How can a small protein grip a surface made mostly of loops, where charged groups that favor water lie among oily and aromatic side chains that favor burial? That is the chemical problem at this site on a Rieske domain-containing protein from a Verrucomicrobiales bacterium.

Target, possibly one domain of the protein: MKKALLTSLLALMITSCANDSQPDRWRFSDPLEVRAFRMNWEDKVSFDRILNPDGSLNATRIPEAGIILTGKQVAKLKAAVTGTHPKRPVVDCFWPHHAFVFYNGSEEIVGQINICFLCSNHSHSGEPSGLAGSWDFDELAELVTNIGLPIQNSNWK

Starting minibinder, 91 residues: MEILEHIKVERKVNGITIKAHKLKLDDGSFALIGRVESPKENQGLYFPLLLKSKEGKKLIDEIFEKIKNIKSWEEAEKIVKEMLEKKEKLK

Computed backbone of the complex, before any changes:
Amino acid sequence: MKKALLTSLLALMITSCANDSQPDRWRFSDPLEVRAFRMNWEDKVSFDRILNPDGSLNATRIPEAGIILTGKQVAKLKAAVTGTHPKRPVVDCFWPHHAFVFYNGSEEIVGQINICFLCSNHSHSGEPSGLAGSWDFDELAELVTNIGLPIQNSNWK
Amino acid sequence: MEILEHIKVERKVNGITIKAHKLKLDDGSFALIGRVESPKENQGLYFPLLLKSKEGKKLIDEIFEKIKNIKSWEEAEKIVKEMLEKKEKLK
């Protein structure tokens, strides 16, 4: 009994340690609601993030209330921004046209992700933690399209 | 989408920071991503263009050259207004 419990505890500890060492862990304090937006789409002043310094959402956002991600879509987002992904040549420009905003169970904004497909660049603050340094932009493009947001600006004429 | 050509300018003058990227993309479009930032104003001005036409490329080249020569916050404000007006005329 003691040896079997110790072996079981060691197996659980080894499993926990292995999981803790992987960069694909998505960590948060509460269940999160995720909303998607496009931004910087109009012929107005552009911004580098969806969340303003005063805590409000950027006025260039569309749709105004965002699109609530399904559980499957949240899983796709998690897979794209955690774990190991090939490094891509990154141009140090940043002009995001898409964002994900994270809400806690009290409808408070607790985090943001901003995506620049043009530059293959991103930014993040707040929850969730444990995000990878290199993200899967092909998967992110597929996700954004699946959510129903355009990737290319229709004003490219 | 891949970047085929990239010209970058970064300079600091009279308390402002100027950074601009001029890009050619593999779908034939051209981009300008310009920023002028002022710690004193605690804000930035943005010069974003993404255009595909010959006239669009010409506008991008023109505004990029003007950004390179910005010497003040007031001049940056004037150029961003000019850029937006000229972009509107391209339809």

None of these binders has been made or assayed; all structures and outcomes are computed. Residues belong to the binder unless marked as the target's.

## Mutant 1

Problem: What does H6F/K52R do to the starting design?

Solution: It gives a large predicted gain and becomes the best design so far. On strand 1, F6 rests against target V91 as histidine did, and its oilier ring may suit valine better. Loop residue 52 stops grazing target W156. The pose shifts, parting L25 from target L118 and K87 from target D43. Neither swap can be credited alone.

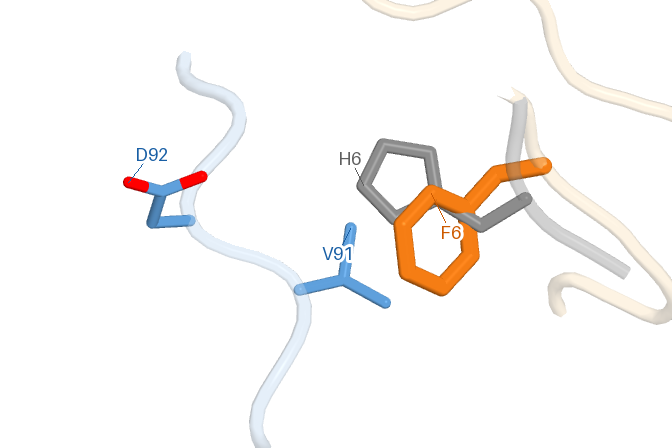
H6F by target V91 and D92, with the old side chain gray, the new orange and the target's residues blue. Here and below, any dashes link polar atoms that lie close in one sampled model; a bond that most other predictions lack is treated as absent in the text.

## Mutant 2

Problem: With H6F/K52R carried forward, how does H21R/Y46N fare?

Solution: The modelled interface deteriorates sharply, with no reliable pose. H21 on strand 2 lay against target V91, D92 and C93, hydrogen-bonding to the aspartate. Y46 on strand 4 met target S46 and hydrogen-bonded to target D48. The replacements may lack the fit of these flat rings.

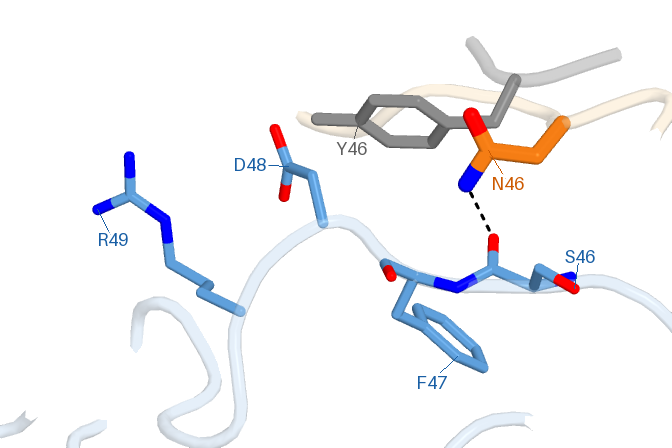
Y46N among target S46, F47, D48 and R49.

## Mutant 3

Problem: What follows from Y46W/P48L?

Solution: A large predicted loss, without a convincing placement. Y46 packed against target S46 and D48, and P48, also on strand 4, against target W95. Both swaps add bulk, which may crowd this strand.

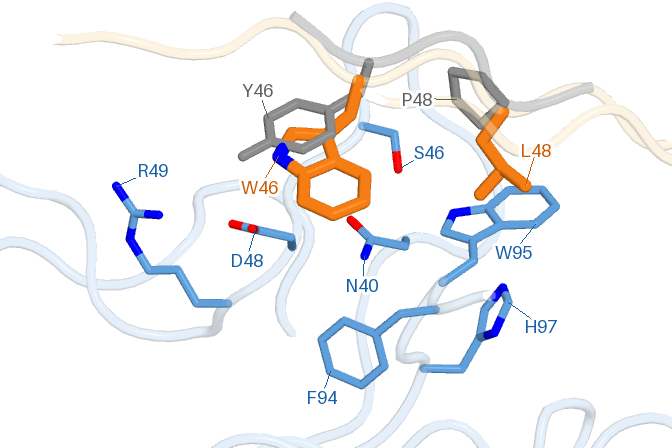
Y46W/P48L overlaid on the earlier pose, near target S46, D48 and W95.

## Mutant 4

Problem: How does P48Y/L50F compare?

Solution: It underperforms badly in silico, and its pose is uncertain. L50 on strand 4 had no steady contact to lose, so tyrosine crowding target W95 is a plausible but unproven cause.

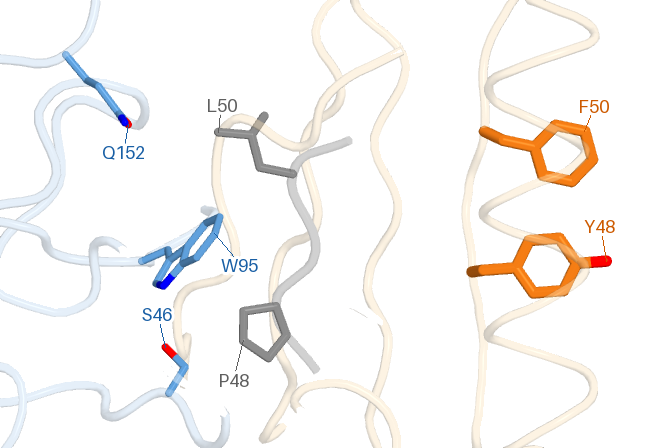
P48Y/L50F overlaid on the earlier pose, near target S46, W95 and Q152.

## Mutant 5

Problem: What does H21N/L84W change?

Solution: The mutant is expected to be a weaker binder. N21 hydrogen-bonds to target D92's backbone and retains target C93, but leaves target V91. On helix 2, W84 keeps target K44 and adds target D43, while the L25 contact and K87 salt bridge return. Losing histidine's packing may outweigh these additions.

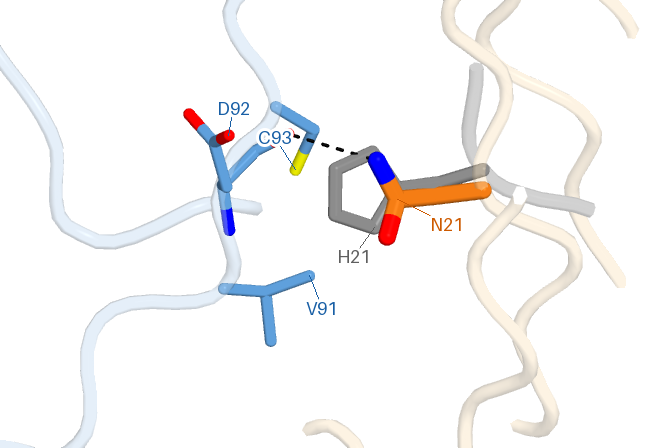
H21N beside target V91, D92 and C93.

## Mutant 6

Problem: What is the effect of K19L/I33A?

Solution: The predicted loss is large, and no pose is trustworthy. Leucine cannot form the salt bridge that K19 on strand 2 made with target D92. Alanine probably falls short of target C93 and W95, which I33 reached from strand 3.

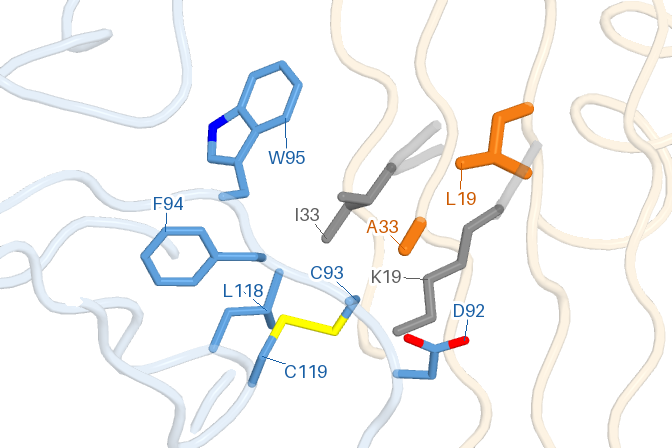
K19L/I33A near target D92, C93 and W95.

## Mutant 7

Problem: How does H21R/P48I fare?

Solution: It heavily underperforms in silico and finds no dependable placement. Arginine could pair with target D92, but may be too long for histidine's niche; branched isoleucine may sit poorly where proline met target W95.

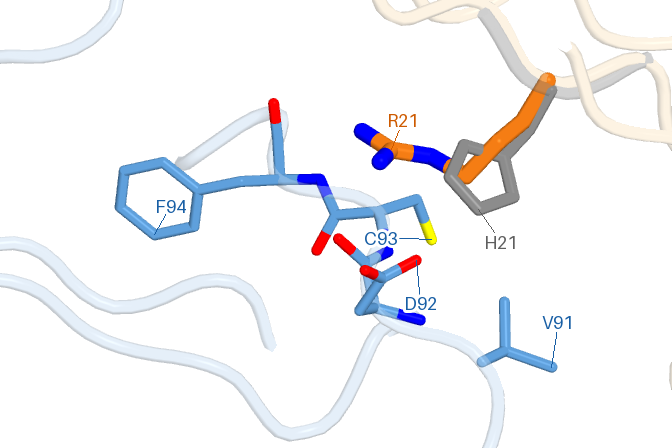
H21R overlaid on the earlier pose, near target V91, D92 and C93.

## Mutant 8

Problem: What comes of L23I/R35N?

Solution: The modelled interface deteriorates greatly. Residue 23 on strand 2 brushes target C93 instead of target L118, while residue 35 on strand 3 skims target D48 and F94 before and after. These faint contacts do not explain the result.

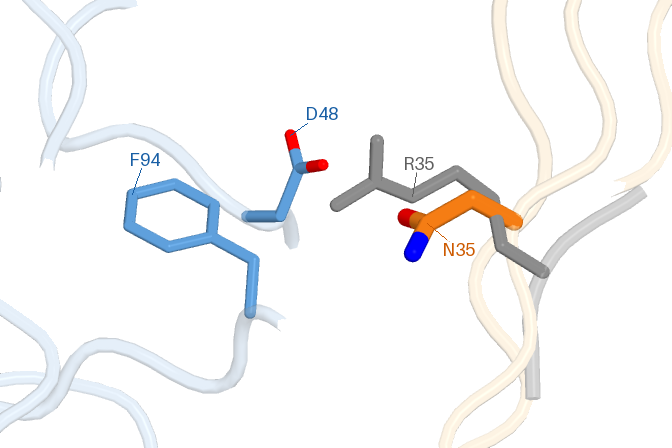
R35N beside target D48 and F94.

## Mutant 9

Problem: What does I33T/L49W do?

Solution: It is expected to be a much weaker binder, with an unresolved pose. Threonine shortens the side chain that covered target C93 and W95 and adds a hydroxyl, probably a poor match. L49 on strand 4 only grazed target W95, though tryptophan's bulk could also matter.

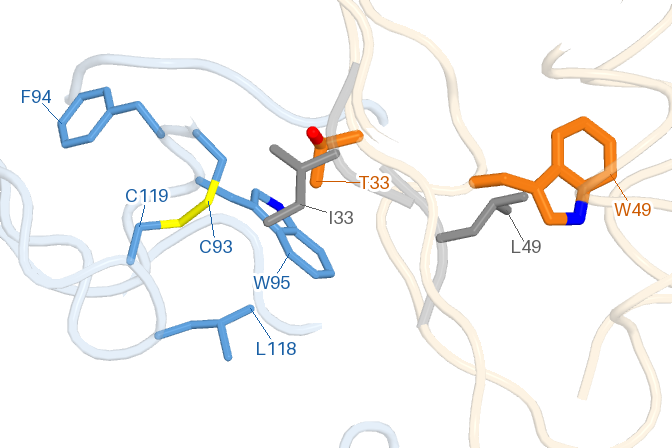
I33T/L49W near target C93, W95 and L118.

## Mutant 10

Problem: How does D27E/I33D compare?

Solution: A large predicted loss follows, without a credible pose. Loop residue D27 only brushed target N153, and glutamate keeps its charge. The likelier culprit is D33, whose charge would be costly to bury against target C93 and W95.

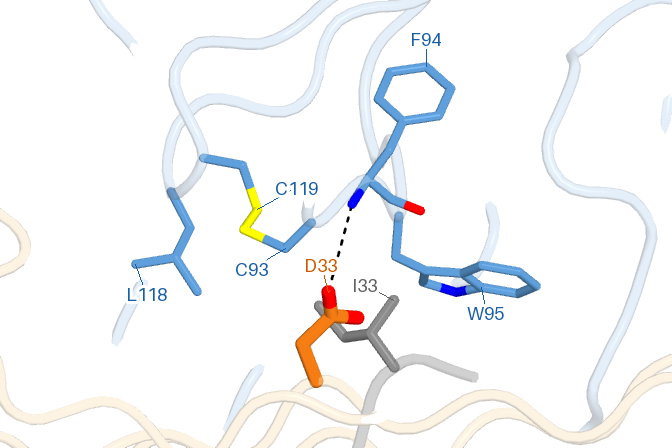
I33D near target C93, W95 and L118.

## Mutant 11

Problem: What happens with L23Q/P48Q?

Solution: The modelled interface deteriorates severely, leaving the placement uncertain. L23 grazed target L118 and P48 rested on target W95; polar amides probably suit these greasy neighbors poorly.

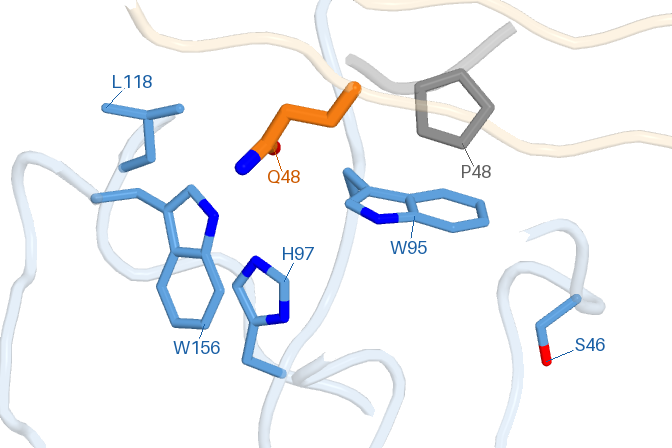
P48Q near target W95, L118 and W156.

## Mutant 12

Problem: What does K19A/P48R yield?

Solution: It underperforms by a wide margin in silico, with no reliable pose. Alanine removes the charge that paired with target D92, and arginine may be too large for proline's place against target W95.

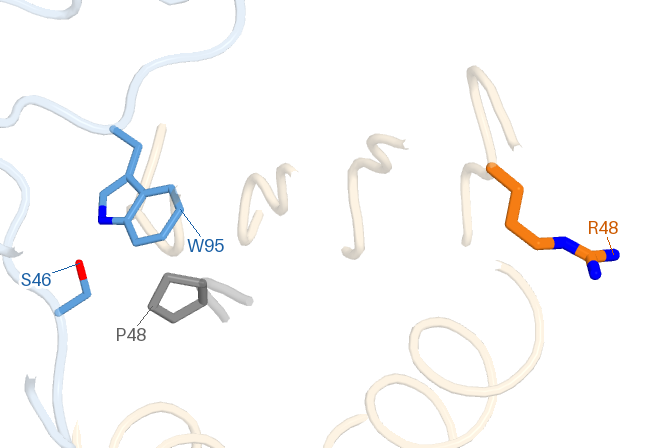
P48R overlaid on the earlier pose, near target S46 and W95.

## Mutant 13

Problem: How does E2I/P48A fare?

Solution: It shows a large predicted loss and cannot be placed with confidence. Loop residue E2 had no steady contact, and alanine is unlikely to crowd target W95 where proline fitted. The contacts leave the cause open.

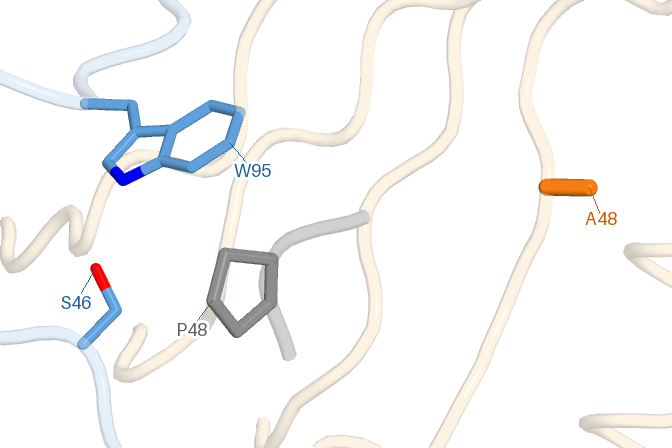
P48A overlaid on the earlier pose, near target S46 and W95.

## Mutant 14

Problem: What results from E2S/R35I?

Solution: A much weaker binder is expected, and its pose is doubtful. E2 held no lasting contact, and R35 only skimmed target D48 and F94. Losing a positive charge near that aspartate may matter, but the contacts say little.

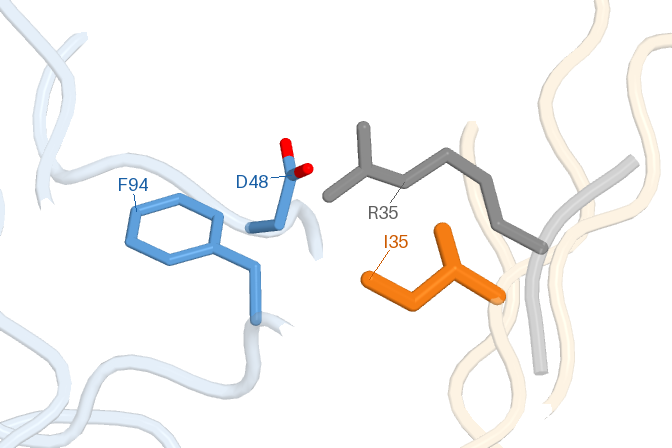
R35I beside target D48 and F94.

## Mutant 15

Problem: What does Y46F/P48A do?

Solution: The modelled interface improves greatly, making this the best design so far. Residue 46 loses its hydrogen bond to target D48, but in a shifted pose its packing spreads from target S46 and D48 to include target V45, F47 and W95. A48 keeps target W95 and adds target W156. Backbones now hydrogen-bond directly, F46 with target V45 and A48 with target D43. Elsewhere, K8 meets target D92 and L25 meets target L118, although R35 nears the like charge of target R49.

Alanine has the backbone NH that proline lacks, and dropping tyrosine's hydroxyl may let the strand settle closer. Since P48A lost alongside E2I, its effect may depend on its partner; neither swap is isolated.

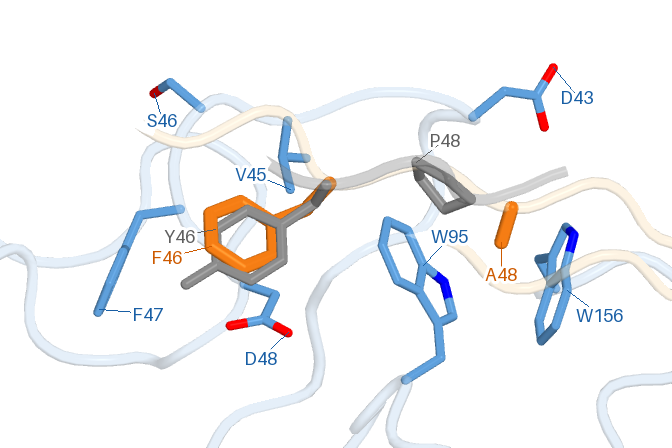
Y46F/P48A among target D43, V45, W95 and W156.

## Mutant 16

Problem: With Y46F/P48A also carried forward, how does E2K/E10K fare?

Solution: It brings a large predicted loss and no dependable pose. E2 had no steady contact, while E10 on strand 1 sat near the like charge of target D92. Reversing that charge looks helpful, so the contacts cannot account for the outcome.

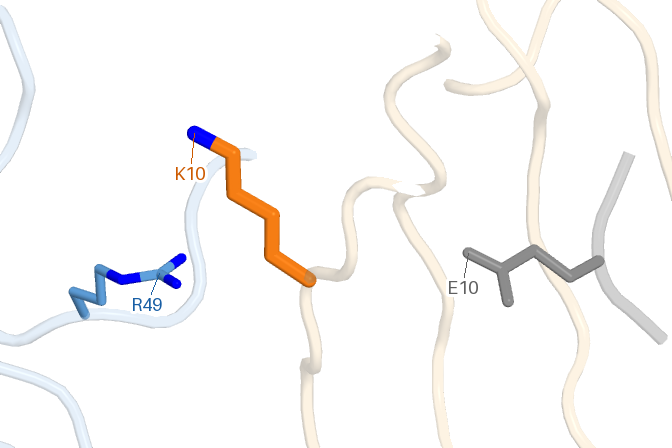
E10K overlaid on the earlier pose, near target R49.

## Mutant 17

Problem: What follows from Q43E/K87R?

Solution: It underperforms in silico. On helix 2, R87 keeps lysine's salt bridge to target D43 but loses the packing. E43 on strand 4 newly touches target P53, among other added contacts. Perhaps more important, hydrogen bonds from R35 and F46 to the target backbone disappear, and binder F47 leaves target K44.

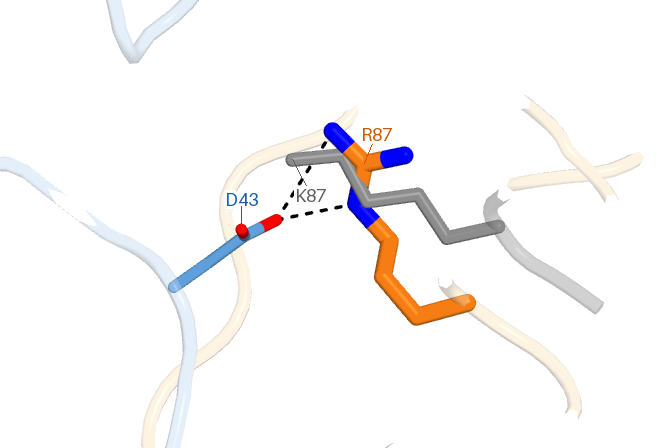
K87R beside target D43.

## Mutant 18

Problem: How does K19Y/L84F compare?

Solution: It is expected to be a weaker binder. Y19 trades the salt bridge with target D92 for hydrogen bonds, and F84 loses leucine's contact with target K44. L50 gains target W95, but K8 stops packing against target D92 and R35 loses its salt bridge with target D48. Lost charge pairing may explain the decline.

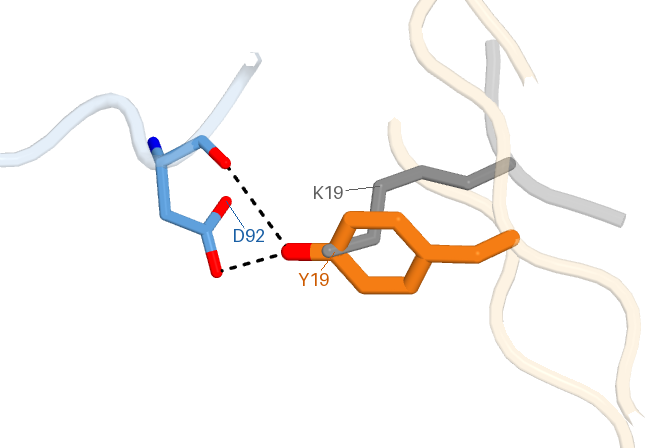
K19Y beside target D92.

## What this target wants

The best design overall is mutant 15, carrying H6F/Y46F/P48A/K52R, a large predicted gain over the start: MEILEFIKVERKVNGITIKAHKLKLDDGSFALIGRVESPKENQGLFFALLLRSKEGKKLIDEIFEKIKNIKSWEEAEKIVKEMLEKKEKLK

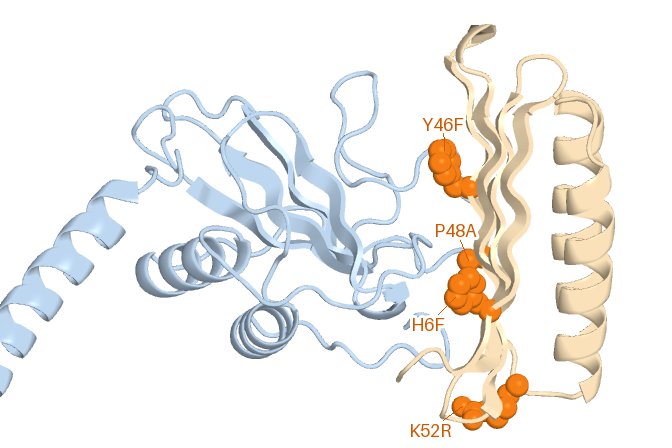
The final complex, target pale blue and binder pale orange, with side chains that differ from the start as orange spheres.

The predictions favor nonpolar side chains over the target's oily patches: F6 on target V91, I33 on target C93 and W95, I3 and L25 on target L118, and L50 on target W156. On strand 4, they favor aromatic F46 together with small A48, both touching target W95 and bonding backbone to backbone with the target.

The preferred polar partners are K8, K19 and H21 for target D92, R35 for target D48, and K87 for target D43, with nonpolar L84 against target K44.

Because swaps came in pairs, individual blame is tentative. Still, the predictions disfavor bulky residues at 48, smaller or polar ones at 33, asparagine or tryptophan at 46, larger rings at 84, replacing H21, and removing the positive charge at 19 or 35.